A methionine on one of the target's helices sits at the centre of this binding site, with both helices of a 63-residue minibinder gathered around it. The target is an ADF-H domain-containing protein from Bilateria. All structures and binding changes described here are computed, and none has been checked by experiment.

Target sequence: MALNVKVCEIDPDLKKKLKEFRFRKSHNNAAVIMKIDRAKQLVHLDEILEDINVDQLRESLPDHQPRFVVYSYKLDHDDGRISYPLCFIFITPPDCKPELQMMYAGTKLSLVKEADLTKVFEIRLLEELTEEWLHEKLGKR

Starting binder: SPEREYKEREALQIYVRLQRVLLAIFLGYHNGGDHETASEVAETMLEVLRIYIARIEAIRAAQ

The predicted pose of the binder on its target:
Amino acid sequence: MALNVKVCEIDPDLKKKLKEFRFRKSHNNAAVIMKIDRAKQLVHLDEILEDINVDQLRESLPDHQPRFVVYSYKLDHDDGRISYPLCFIFITPPDCKPELQMMYAGTKLSLVKEADLTKVFEIRLLEELTEEWLHEKLGKR
Amino acid sequence: SPEREYKEREALQIYVRLQRVLLAIFLGYHNGGDHETASEVAETMLEVLRIYIARIEAIRAAQ
């Protein structure tokens, strides 16, 4: 029996970048943006952004296409601690193509497992991607 | 109409492919004892179904 059945394959170069990103020593706001190539049934790297705040991340995302994002966010806690949580953000604009929406929805879990992340959020409207929203999702104290 | 039939066929082909794969993933987690993840896969299958139904309804409503 075939045990390697997947909705989309994950590009080996992307797997490498995700591992490097997860174990990075850098202390900055940074993002890995990923997309699906429907014809190849492949999740691949779209863009890596360094030193970007939440507003800049929102502005770099397409209005009418879904994306997967892993975002390292510098979080200043109320007690003065600083941490750099990694957030998996699934972006699904309501007017994107339904066939593409299905592919992304079906692929999300396997990609989350590959990224080995536990903070997983979904956004339907790009305007929701704000620092206030992110602080709420991260439970900032 | 041939255009509507083409759109419905495209949506169905993607839907069926996704559900076959998701079911296999679901069974893998279920049989491996990770019932929490299996439930997450089942919820994913439901979401894919909802998207498919909405797409078919939109195609049929278009004149």

That methionine, Met102, meets the binder's Ile14, Tyr15 and Leu18 on helix 1 and Val48 and Ile51 on helix 2. Helix 1 also lies along the target loop from Val5 to Val7. Each step makes one or more replacements in the parent, the best design so far.

## Step 1: A11L

A11L is predicted to leave binding about the same, so the parent stays. On helix 1, Ala11 only grazes the target's Glu99 and Met102, while leucine rests against Pro98 and Met102. Binder Arg55 also gains hydrogen bonds to the target's Gln101 and Cys96 backbone, yet these additions bring no evident benefit.

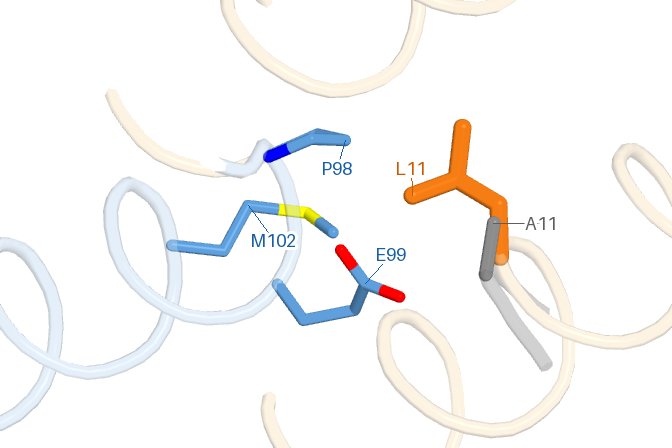
A11L, with the old side chain in gray, the new one in orange and target residues Pro98, Glu99 and Met102 in blue. Dashes in these pictures mark polar contacts in a single prediction; a bond that most other predictions lack is treated as absent in the text.

## Step 2: R55K

R55K is predicted to weaken binding and is dropped. Arg55, on helix 2, lies against the target's Pro98 and forms a salt bridge with Glu99. Lysine keeps the charge, so shape or reach may matter in this parent, but the variant cannot be placed reliably.

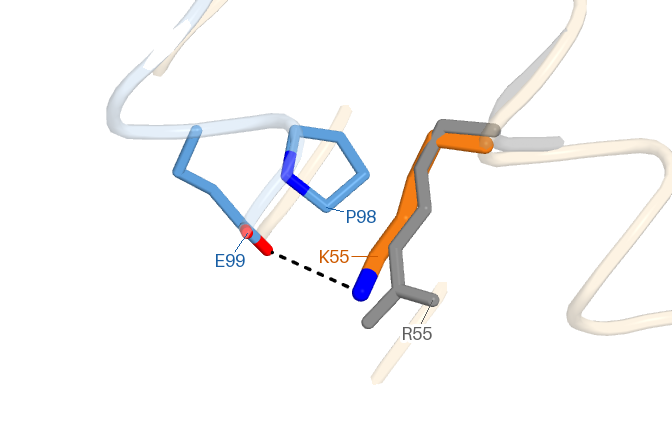
R55K beside target residues Pro98 and Glu99.

## Step 3: V48Q

With V48Q the design is far less likely to bind, by the model, and valine stays. Val48 on helix 2 presses on the target's Met102. No dependable complex emerges with glutamine, whose polar amide probably suits this greasy contact poorly.

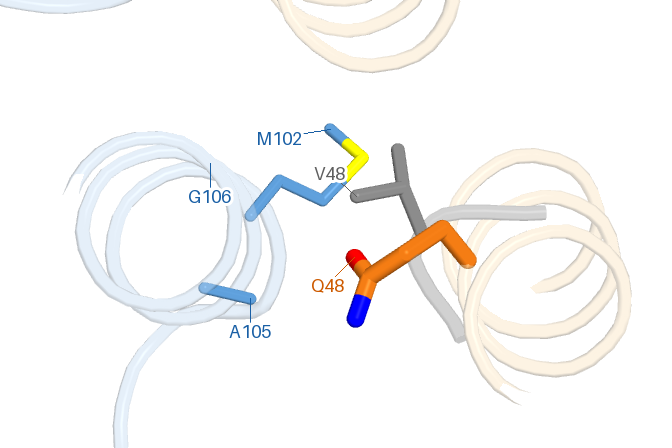
V48Q with target residues Met102, Ala105 and Gly106.

## Step 4: V48M

Predicted binding holds level with V48M, and the parent is retained. Methionine keeps the contact with target Met102, suggesting that nonpolar character matters more here than exact shape. Elsewhere, binder Arg17 gains a salt bridge to target Glu99, while binder Leu18 loses its packing against Val7 and Met103.

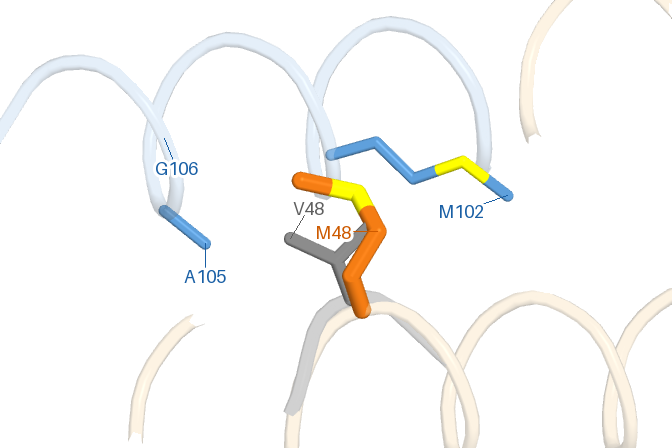
V48M with target residues Met102, Ala105 and Gly106.

## Step 5: Y29I

Y29I is predicted to diminish binding sharply and is discarded. Tyr29 on helix 1 has no persistent contact with the target, and the variant's placement is uncertain, so the contacts do not explain the loss.

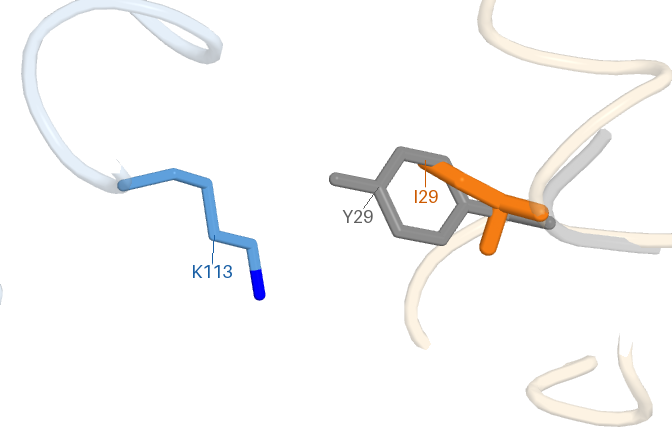
Y29I, laid onto the parent's pose, with target residue Lys113.

## Step 6: R17E

The replacement R17E is predicted to weaken binding greatly, so arginine remains. Arg17 on helix 1 leans on the target's Gln41 and hydrogen-bonds to it. The variant has no trustworthy pose; the shorter glutamate may miss Gln41 and be repelled by the target's Glu99.

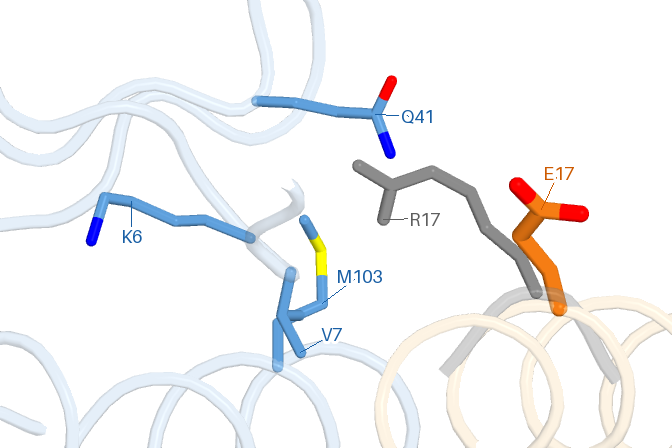
R17E among target residues Lys6, Val7, Gln41 and Met103.

## Step 7: I51M

By the model, I51M makes the design less likely to bind, and it is not kept. Ile51 on helix 2 nestles against the target's Pro98, Gln101 and Met102. Its branched shape may fit better than flexible methionine, though the variant's contacts are unresolved.

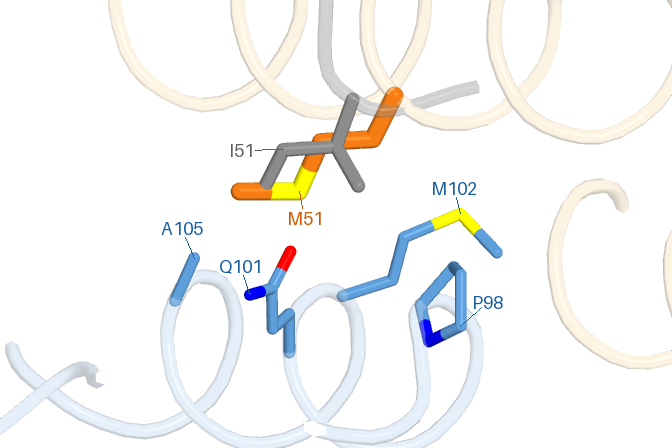
I51M with target residues Pro98, Gln101, Met102 and Ala105.

## Step 8: L22Y

L22Y is predicted to diminish binding severely, leaving the parent in place. Leu22 on helix 1 touches the target's Val7. The variant finds no convincing position, perhaps because a bulky ring with a hydroxyl cannot fit this space.

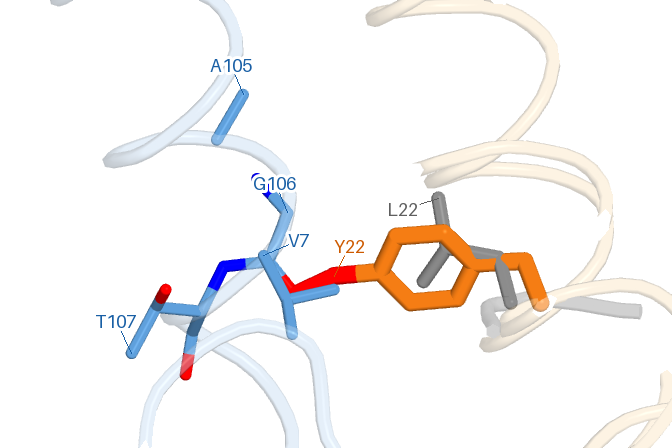
L22Y near target residues Val7, Ala105, Gly106 and Thr107.

## Step 9: I14K and L18W

Together, I14K and L18W are predicted to weaken binding, and neither is kept. Both original residues cover the target's Met102 and Met103, with Ile14 also reaching Glu99 and Leu18 reaching Val7. A buried charge or excess bulk could be responsible, but the replacements are not separated and their contacts are uncertain.

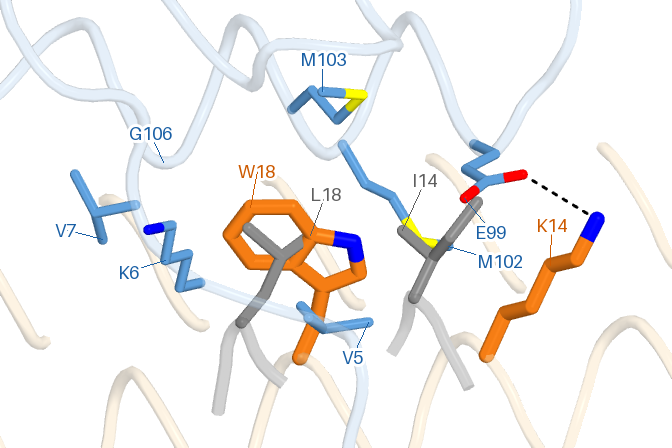
I14K and L18W with target residues Val5, Lys6, Val7, Glu99, Met102, Met103 and Gly106.

## Step 10: E47K and R55G

A design carrying E47K and R55G, both on helix 2, is far less likely to bind, by the model, and is set aside. Glu47 only brushes the target's Ala105, while glycine removes the side chain that met Pro98 and Glu99. Without a reliable complex, neither replacement can be singled out.

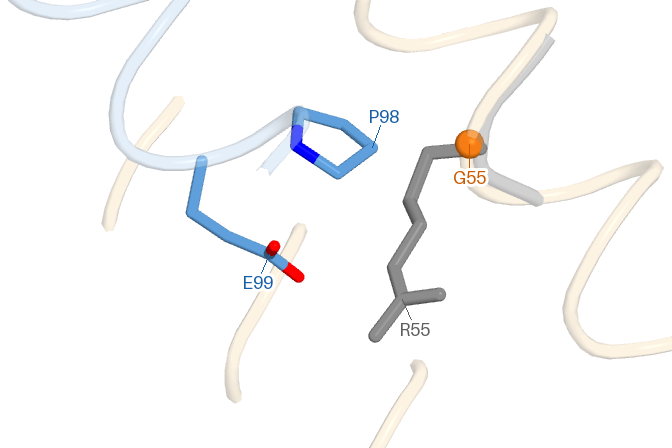
R55G, with the variant laid onto the parent's pose, beside target residues Pro98 and Glu99.

## Step 11: L18V

L18V is predicted to boost binding greatly, and this variant becomes the parent. Valine keeps leucine's contacts with the target's Val7 and Met102 but gives up Met103. Binder Thr44 now meets target Ala105, and binder Leu22 leaves Val7. A smaller nonpolar side chain may let the helices settle more comfortably.

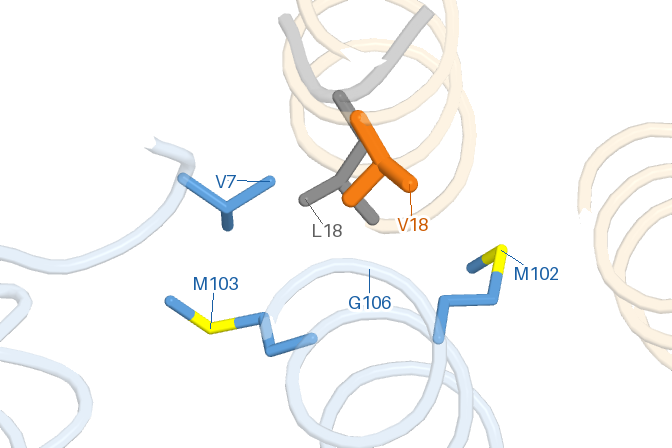
L18V with target residues Val7, Met102, Met103 and Gly106.

## Step 12: A11N and I14Y

Combining A11N with I14Y is predicted to weaken binding markedly, so both are dropped. Asn11, like alanine, hardly reaches the target. Ile14 lay on the target's Glu99 and Met102, whereas tyrosine meets Arg38, Glu99 and Met103, and binder Glu10 loses its salt bridge to Arg38. Losing that bridge and the Met102 contact may both contribute.

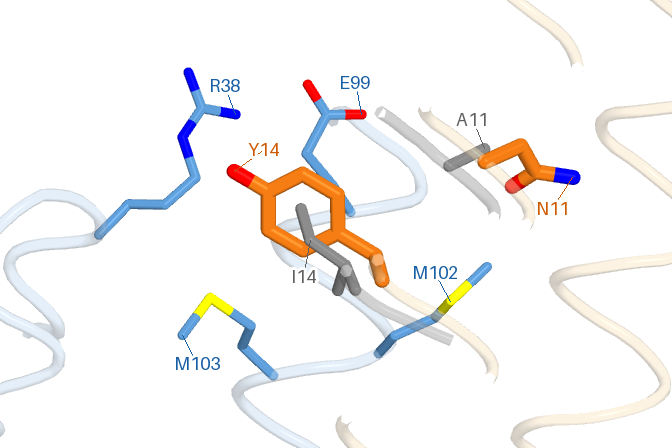
A11N and I14Y with target residues Arg38, Glu99, Met102 and Met103.

## Step 13: L22V and V41L

The pair L22V and V41L is predicted to diminish binding, and the parent stands. Leu22 rests on the target's Gly106, which valine scarcely reaches. On helix 2, Leu41 sits more firmly against target Leu109 than valine did, and binder Glu47 gains a salt bridge to Arg124. Looser packing at Gly106 may outweigh these gains, though neither replacement is tested alone.

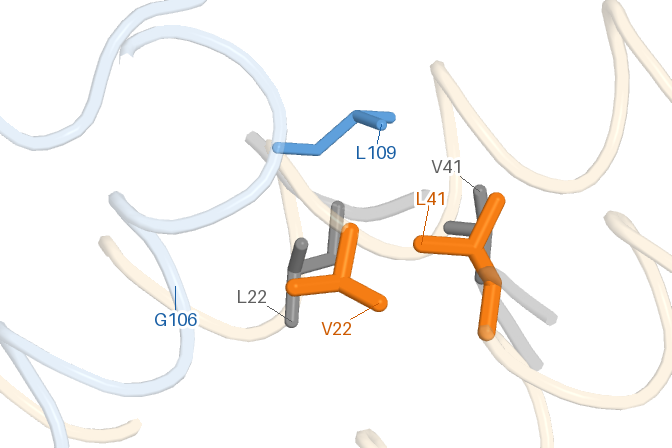
L22V and V41L with target residues Gly106 and Leu109.

## Step 14: I25Q and R55G

I25Q with R55G is predicted to strengthen binding, and both pass into the new parent. On helix 1, Ile25 only skimmed the target's Val5, whereas glutamine hydrogen-bonds to its backbone. Gly55 gives up the Glu99 salt bridge and most of the Pro98 contact.

Binder Glu40 and Tyr52 gain packing on Leu109 and Met102 respectively. Meanwhile, binder Arg17 loses a hydrogen bond to the Val7 backbone, Val18 leaves Met102 and Thr44 leaves Ala105. An amide suits exposed loop backbone and may explain the gain, but the credit belongs to the pair.

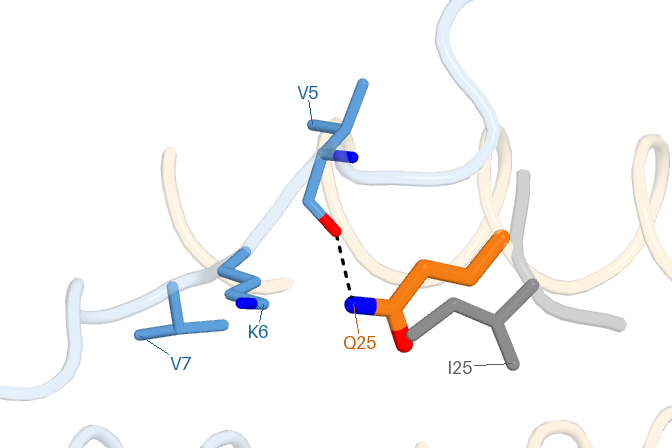
I25Q beside target residues Val5, Lys6 and Val7.

## Step 15: V21L

V21L makes little difference to predicted binding and is not adopted. Val21 on helix 1 spans the target's Val5, Lys6 and Val7, and leucine keeps only the valines. New contacts may compensate: binder Arg17 bonds to the Val7 backbone, Leu22 touches Val7 and Ala24 meets Val5.

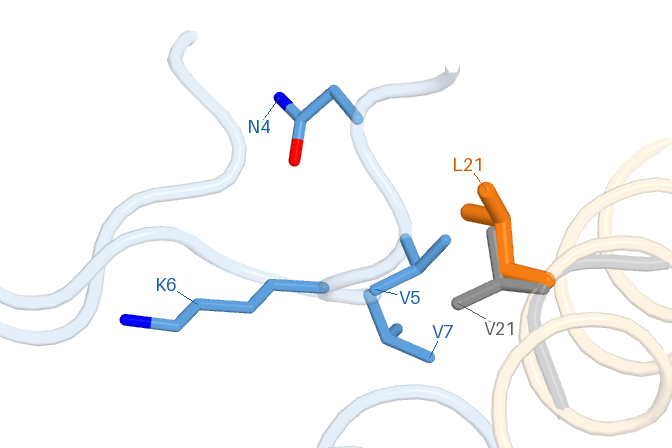
V21L beside target residues Asn4, Val5, Lys6 and Val7.

## Step 16: E10L and Y15V

With E10L and Y15V on helix 1, the design is about as likely to bind, by the model, and the parent stays. Leu10 lies against the target's Arg38 and Glu99, giving up a salt bridge to the former but removing a like charge near the latter, effects that may cancel. Val15 contacts target Met102 as tyrosine did.

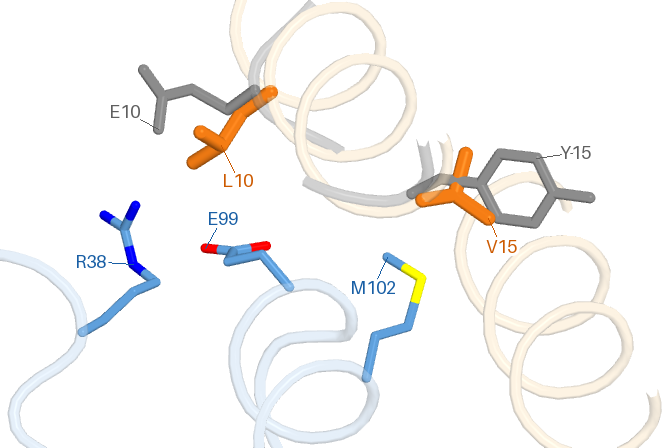
E10L and Y15V with target residues Arg38, Glu99 and Met102.

## The final design and what the target favors

The best design overall carries L18V, I25Q and R55G, and is predicted to bind far better than the start.

Final binder: SPEREYKEREALQIYVRVQRVLLAQFLGYHNGGDHETASEVAETMLEVLRIYIAGIEAIRAAQ

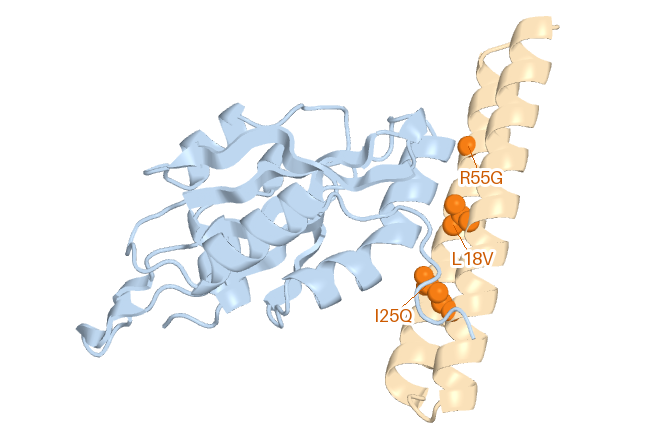
The final complex, with the target in pale blue, the binder in pale orange and side chains that differ from the start as orange spheres.

The predictions favor a largely nonpolar collar around the target's Met102, made of binder Ile14, Tyr15, Val48, Ile51 and Tyr52. Along the target's Val5 to Val7 loop, they favor a compact valine at binder position 18, valine or leucine at 21, and probably a hydrogen-bonding side chain at 25. Binder Leu22 covers Gly106, and Arg17 rests on Gln41.

At the rim, binder Glu10 and Glu47 pair with the target's Arg38 and Arg124, although Glu10, like Arg55, can be given up in some combinations. The predictions argue against a polar amide at binder position 48, an acid at 17, an aromatic ring at 22, methionine at 51 and lysine at 55. Isoleucine in place of Tyr29 is also disfavored, for reasons unclear. Lysine or tyrosine at 14 and tryptophan at 18 look risky, but that evidence comes only from paired replacements.